Editing a nanobody against Hfq

The target is the bacterial RNA-binding protein Hfq: MQDPFLNTLRREKVPVTVFLVNGIKLQGVITSFDNYCLLLKNSVTQLVFKHAISTVMPSRNIHTGDEHHRDERPAPRSESSAPKDKE

The starting nanobody, numbered sequentially along its chain: QVQLVETGGGLVQTGGSLRLSCKASGRTSSIAVMGWFRQAPGKERDFVAKIIFALDSTTYADSVKGRFTISRDNASNMVYLLMNNLKPEDTAVYYCAASLVARINGTGPSDFQYWGQGTQVTVSS

Predicted structure:
């Protein structure tokens, strides 16, 4: 059973900040997930259990398929958030 | 919070065996990886072995491959290090380590968030 929010982040390769329950934050792109685990990639590949995650904060606004506002929009980082060279 | 406590260290003769245990307590269901490091006097803390829970994947330092085995028991929140054919160069304080983040290829101390107090292993000639 896939979370529509996570699936959108993975499919669109949205950079995210993942906050863990112990206060650590990770940054990267979600490359895969299942019911229990999530893989997050930047220069390295990291695996975390979903239940170790307190918050997933996208770097930009996303539009999920159900349009309900479970919106965890972070302010985009100023220069890295400019969406310019989409194909 | 996660707390780790090592047991099973001691004095053993060359060629002997020991089994180290690490008990995790606290928020243990969130732990993605556990492992063992060791530190001899005056030396850096060196990687020994790790196990990534979701993948059941084990990794060993070259110096211990074939002699050491890391394993876990989900029912008791225990991770073990079975050390066979011990050598004097295996003498060190052995530390259990854990993290909520399993860096797939990570074998450095900075890849682990929680540490035990250590247990002494001494291998005599």
């Amino acid at each position: 059973m896939q979370d529509p929010f996570l699936n959108t982040l993975r499919r669109e390769k949205v950079p995210v900040t993942v906050f863990l329950v112990n206060g650590i934050k990770l940054q990267g792109v979600i490359t895969s997930f299942d019911n229990y685990c999530l893989l997050l990639k930047n220069s390295v590949t990291q695996l975390v259990f979903k239940h170790a995650i307190s918050t997933v904060m996208p770097s930009r606004n996303i539009h999920t398929g159900d349009e309900h506002h479970r919106d965890e929009r972070p302010a985009p980082r100023s220069e890295s958030s400019a969406p310019k060279d989409k194909e | 919070q996660v707390q780790l406590v090592e047991t099973g260290g001691g004095l053993v003769q060359t060629g002997g065996s020991l089994r180290l245990s690490c008990k995790a307590s606290g928020r243990t269901s969130s732990i993605a990886v556990m492992g063992w490091f060791r530190q001899a006097p005056g030396k850096e803390r060196d990687f020994v072995a790790k196990i990534i829970f979701a993948l059941d994947s084990t990794t060993y330092a070259d110096s211990v491959k074939g002699r050491f085995t890391i394993s876990r028991d989900n029912a008791s929140n225990m991770v073990y290090l079975l050390m066979n054919n011990l050598k004097p160069e295996d003498t060190a304080v052995y530390y259990c380590a854990a993290s909520l983040v399993a860096r797939i290829n990570g074998t450095g101390p900075s890849d682990f968030q929680y540490w035990g107090q250590g247990t002494q292993v001494t291998v005599s000639s």

Every structure and binding outcome here is computed, and none comes from a measurement.

1. Q: The starting nanobody is the first template, meaning the best design so far. What happens with S to A at position 30, in its CDR1 loop? A: Predicted binding is improved. Both residues rest against Hfq's A52, in a helix, and the binder's A32 now also meets the target's F49. A methyl group probably suits the nonpolar A52 better than a hydroxyl does. This candidate becomes the template.

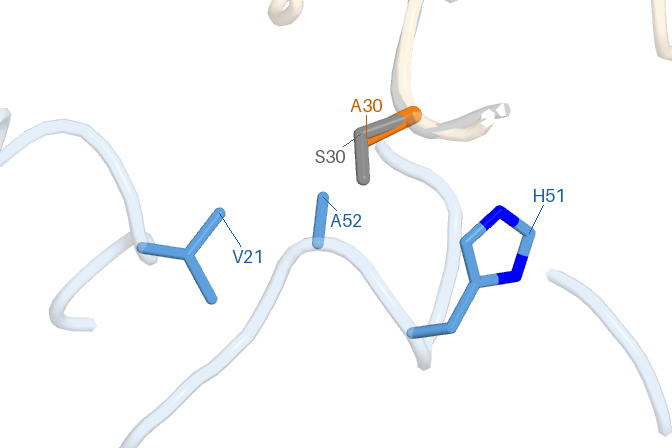
S to A at position 30 beside Hfq's V21, H51 and A52, with the old side chain gray, the new one orange and target residues blue. Dashes in these pictures mark polar contacts in a single prediction; the text follows the consensus of the predictions, so the two can differ.

2. Q: What does T to V at position 107, in CDR3, do? A: Predicted binding is essentially unchanged. Neither residue keeps a steady contact with Hfq, so trading a hydroxyl for a methyl here appears to matter little. The template stays.

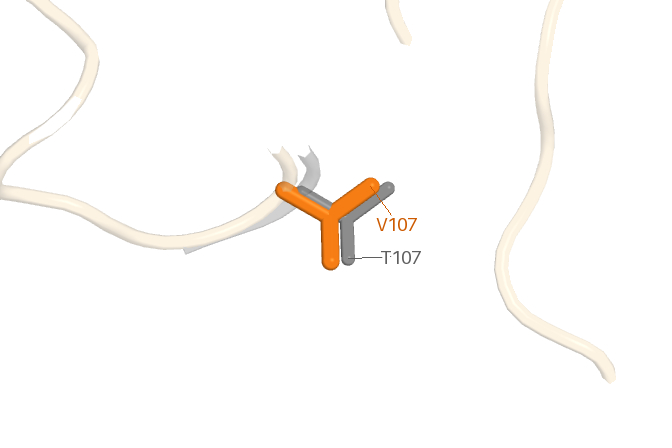
T to V at position 107, with no target residue near enough to draw.

3. Q: How does R to S at position 27, in CDR1, fare? A: Predicted affinity is about the same. R27 lies against V21 in a target loop, whereas serine makes no lasting contact. That contact seems dispensable in this candidate, but nothing is gained and R27 stays.

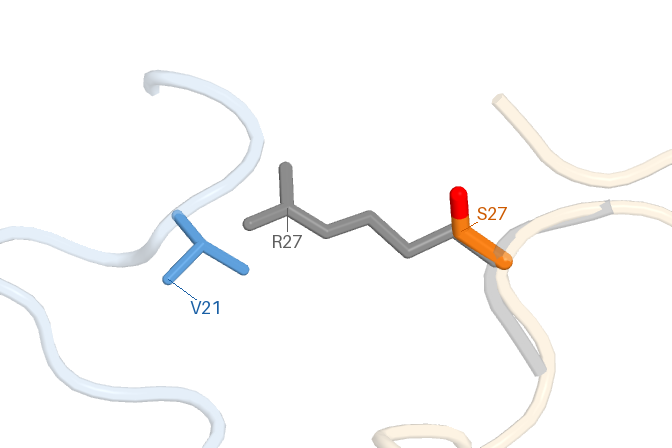
R to S at position 27, near Hfq's V21.

4. Q: And R to V at position 27? A: Predicted binding is sharply reduced. Valine loses the contact with Hfq's V21, but so does serine, so the contacts do not explain the difference. Perhaps the branched side chain disturbs the shape of CDR1. The template keeps R27.

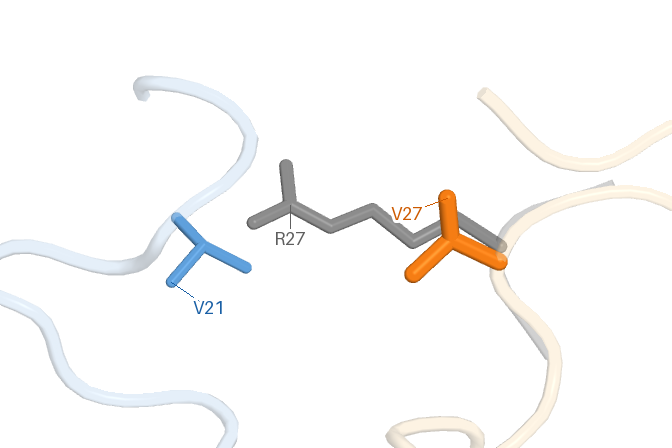
R to V at position 27, near Hfq's V21.

5. Q: What comes of pairing R to Y at position 27 with A to G at position 30? A: The candidate has much lower predicted affinity. Y27 keeps the contact with Hfq's V21 and adds a hydrogen bond to the backbone of its H51. G30, however, only grazes the target's F49, H51 and A52. Losing the methyl and loosening the loop could outweigh the new bond, though the two effects cannot be separated. Neither edit is kept.

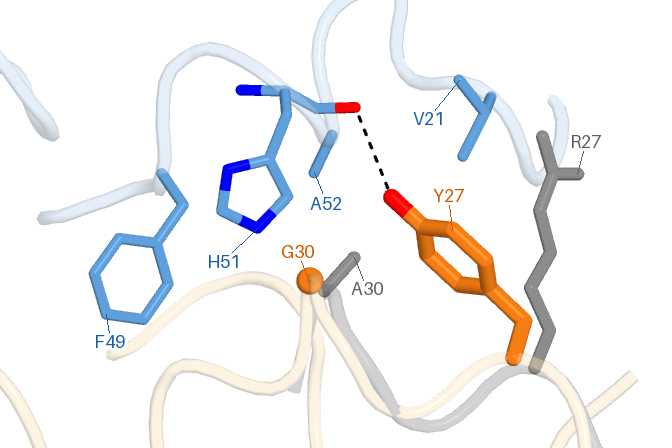
R to Y at position 27 and A to G at position 30, with Hfq's V21, F49, H51 and A52.

6. Q: What about M to T at position 34, in CDR1, together with L to F at position 100, in CDR3? A: Predicted affinity is higher. Position 34 has no steady target contact before or after. L100 lies against Hfq's N22, while the broader F100 covers both V21 and N22. The ring is a plausible source of the gain, although an indirect effect of T34 remains possible. Both edits enter the template.

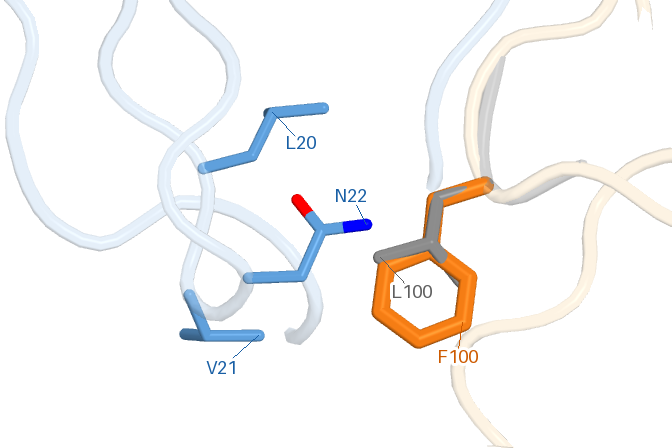
L to F at position 100, beside Hfq's L20, V21 and N22.

7. Q: What follows from A to S at position 30, which restores the starting residue? A: Predicted binding is greatly reduced. Serine still sits against Hfq's A52, so the contacts alone do not account for so large a drop. The direction agrees with the first candidate and suggests that a hydroxyl is poorly accommodated here. A30 remains.

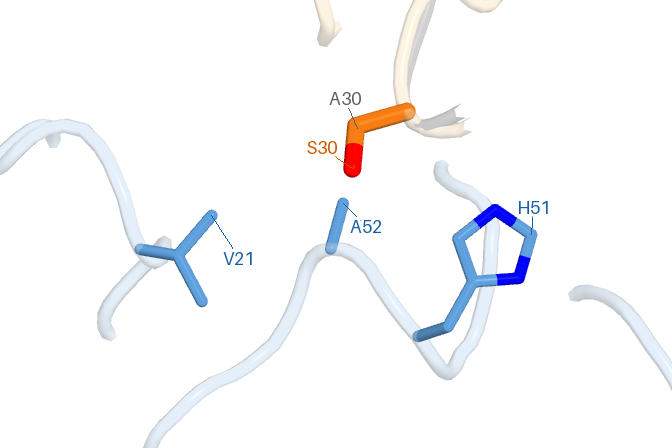
A to S at position 30 near Hfq's V21, H51 and A52, with the earlier binder laid onto the new pose.

8. Q: How does the design respond to R to T at position 103, in CDR3? A: The edit improves predicted binding. R103 leans on the target's V44. T103 keeps that contact, also rests against Q46 on the adjoining strand, and forms a hydrogen bond with it. Threonine offers both a methyl and a hydroxyl close to the backbone, which likely suits this partly nonpolar, partly polar spot. T103 joins the template.

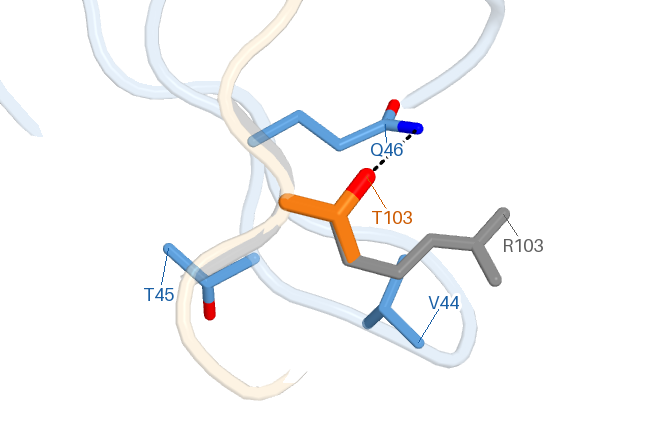
R to T at position 103, with Hfq's V44, T45 and Q46.

9. Q: What is the effect of L to I at position 55, in CDR2, with T to S at position 103? A: Predicted affinity is lower. L55 sits against Hfq's L47, but I55 only brushes L47 and the tail residues A82 and P83. S103 loses the hydrogen bond to the target's Q46 and just skims V44, T45 and Q46. Both sites loosen, so either edit could be responsible. The template takes neither.

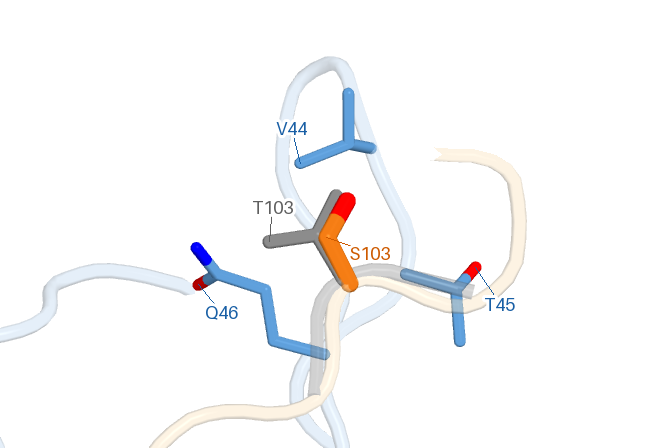
T to S at position 103, with Hfq's V44, T45 and Q46.

10. Q: Where does A to L at position 54, in CDR2, lead? A: Predicted binding is reduced. A54 nestles against the target's L47 and F49. Leucine keeps F49 and reaches C37, but gives up L47. The larger side chain may not fit where alanine sits on these strands, and A54 is retained.

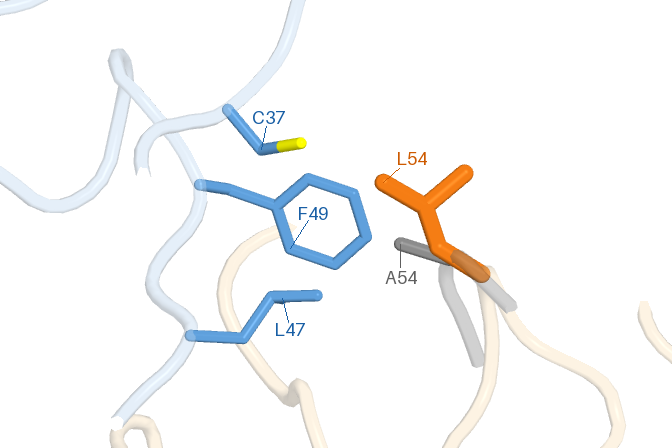
A to L at position 54, among Hfq's C37, L47 and F49.

11. Q: What happens with A to M at position 102, in CDR3? A: Predicted affinity is far lower. Both residues form a backbone-to-backbone hydrogen bond with Hfq's L47. Methionine adds side-chain contact with L47, but the binder's L55 loses its own hold on that residue. M102 seems to crowd out an existing partner. The template keeps A102.

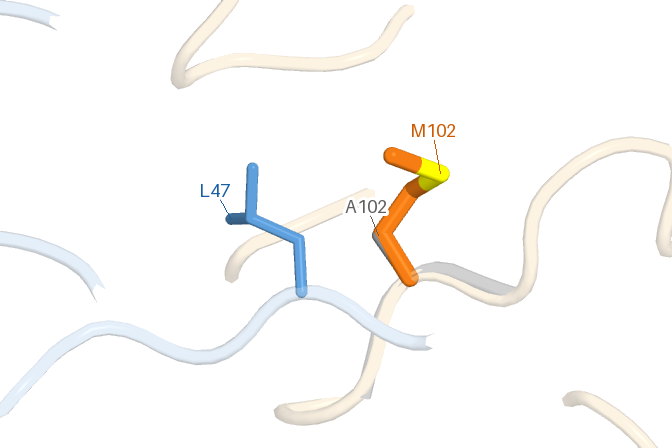
A to M at position 102, beside Hfq's L47.

12. Q: How do S to A at position 29, in CDR1, and F to I at position 53, in CDR2, fare together? A: They leave predicted binding about unchanged. A29 preserves the backbone hydrogen bond to Hfq's H51, which needs no hydroxyl. I53 makes only slight contact with the target's F49, where F53 sits snugly. That loss appears tolerable, at least in this pairing. Neither edit is carried forward.

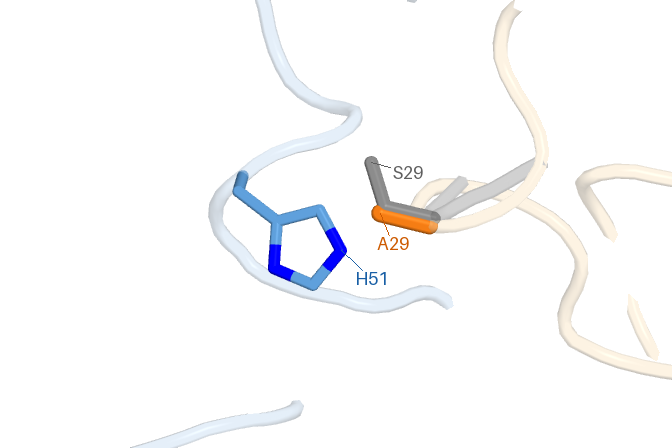
S to A at position 29, beside Hfq's H51.

13. Q: What does I to V at position 31, in CDR1, do? A: Predicted affinity holds about level. Both side chains merely graze the target's F49, so removing one carbon presumably costs little. I31 stays.

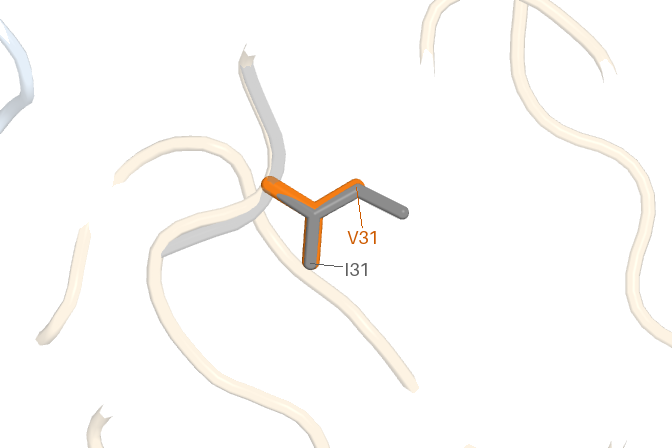
I to V at position 31, with no target residue near enough to draw.

14. Q: What comes of Y to R at position 114, at the end of CDR3? A: Predicted binding is severely reduced. Y114 forms a hydrogen bond with Hfq's N22 in the template. The candidate yields no reliable bound arrangement, so arginine's contacts are unknown. Tyrosine may matter for that bond, for supporting CDR3 with its ring, or for both. It is retained.

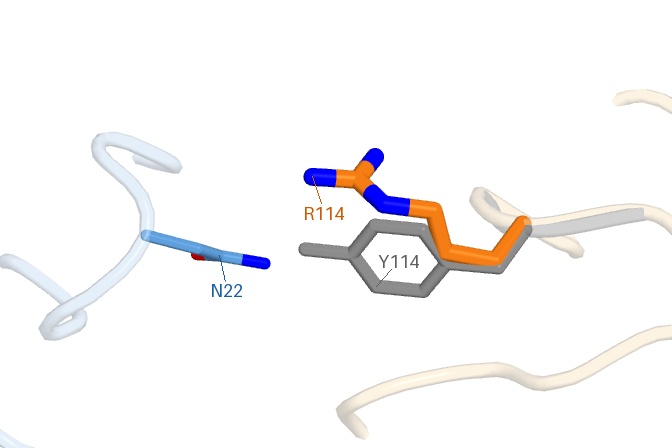
Y to R at position 114 near Hfq's N22, with the candidate laid onto the template's pose.

15. Q: How about S to D at position 29? A: Predicted binding is effectively unchanged. D29 keeps the backbone hydrogen bond to Hfq's H51 and also leans against that residue, without evident benefit. Serine, alanine and aspartate all make this bond, which suggests that the backbone matters more than the side chain. S29 remains.

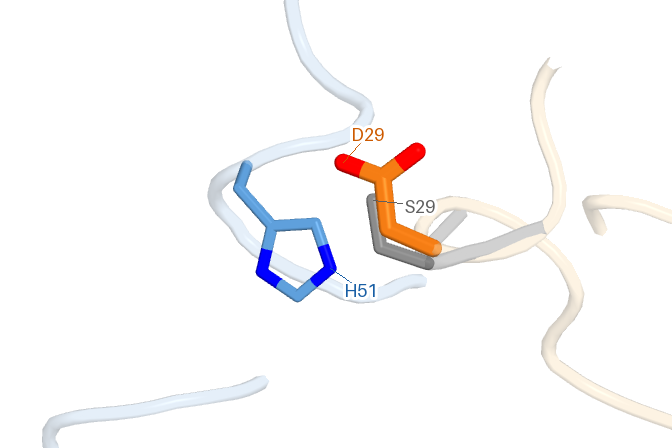
S to D at position 29, beside Hfq's H51.

16. Q: What follows from I to R at position 104, in CDR3? A: The edit lowers predicted affinity. Both residues lie against Hfq's T45 and pair with it backbone to backbone, so the contacts offer no explanation. Branched, nonpolar isoleucine may suit this strand-like pairing better than flexible, charged arginine. The template keeps I104.

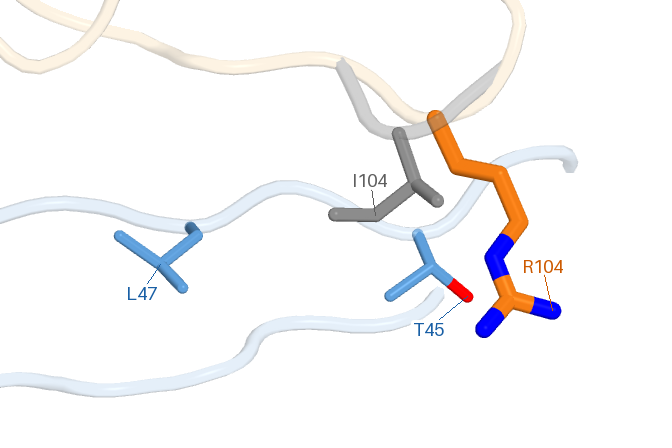
I to R at position 104, with Hfq's T45 and L47.

17. Q: What if S to D at position 29 is combined with F to A at position 100? A: Predicted binding is reduced. D29 still bonds to Hfq's H51 through its backbone. A100 loses the ring's cover of the target's V21 and N22, making only glancing contact with N22, L47 and V48. Since D29 alone is neutral on this template, the missing ring is the likely cause. Neither edit is adopted.

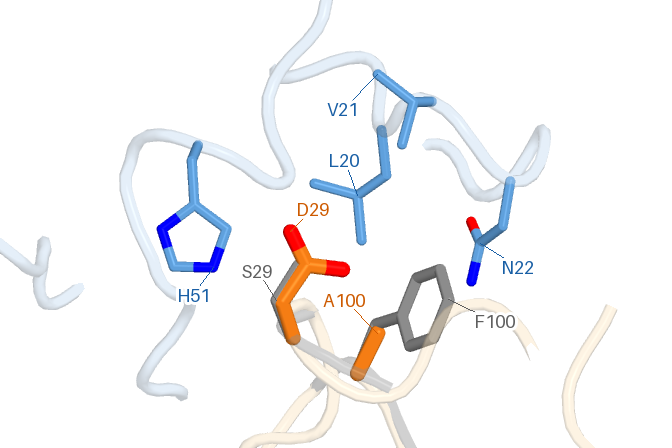
F to A at position 100 and S to D at position 29, with Hfq's L20, V21, N22 and H51.

18. Q: How does R to F at position 27 fare alongside L to F at position 55? A: This candidate has lower predicted affinity. In the current template, R27 both touches Hfq's V21 and forms a hydrogen bond with its backbone. F27 keeps the contact but cannot supply that bond from its ring. F55 loses the contact with the target's L47 and finds no steady replacement. Either loss could contribute, and the template stays.

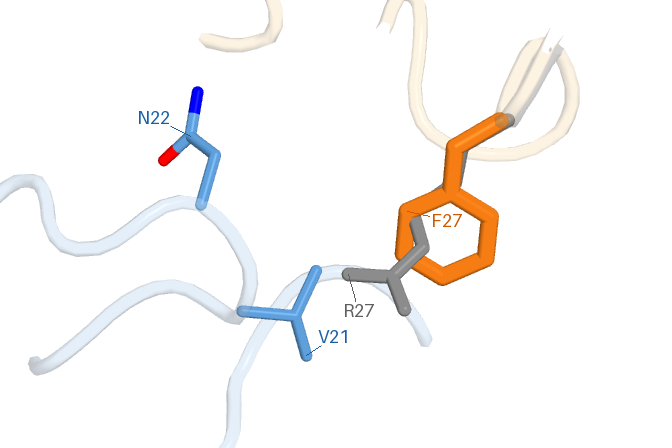
R to F at position 27, with Hfq's V21 and N22.

The best design overall is candidate 8, which carries S to A at position 30, M to T at position 34, L to F at position 100 and R to T at position 103. Its predicted binding is greatly improved over the start, and its interface is modelled with confidence.

Its sequence is: QVQLVETGGGLVQTGGSLRLSCKASGRTSAIAVTGWFRQAPGKERDFVAKIIFALDSTTYADSVKGRFTISRDNASNMVYLLMNNLKPEDTAVYYCAASFVATINGTGPSDFQYWGQGTQVTVSS

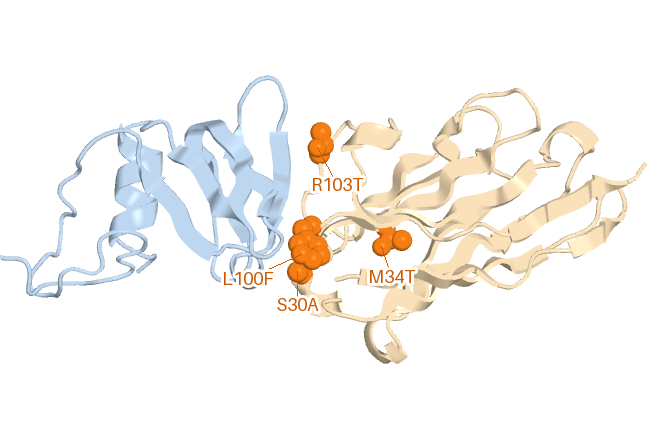
The final complex, with Hfq pale blue, the nanobody pale orange and side chains that differ from the start as orange spheres.

What does Hfq want from a binder? Along the target's strand, the predictions favor a CDR3 that pairs backbone to backbone, A102 with Hfq's L47 and I104 with its T45, while the binder's V101 rests on the target's L26, Q46 and V48. They favor a small residue at binder position 102, threonine at 103 to meet Hfq's V44 and Q46, and a branched nonpolar residue at 104.

At the target's V21 and N22, the predictions favor a ring at binder position 100 and tyrosine at 114, with the binder's R27 and Q113 adding hydrogen bonds. Over the target's L47 and F49, they favor a small residue at 54 and leucine at 55, though 55 is edited only in pairs. Against Hfq's A52, they favor alanine at 30. Binder positions 29, 31 and 107 tolerate the substitutions tried.

The predictions argue against extra bulk at binder positions 54 and 102, serine at 30, valine at 27, alanine at 100, and arginine at 104 or 114. A new contact appears to offer little when it comes at the cost of one already in place.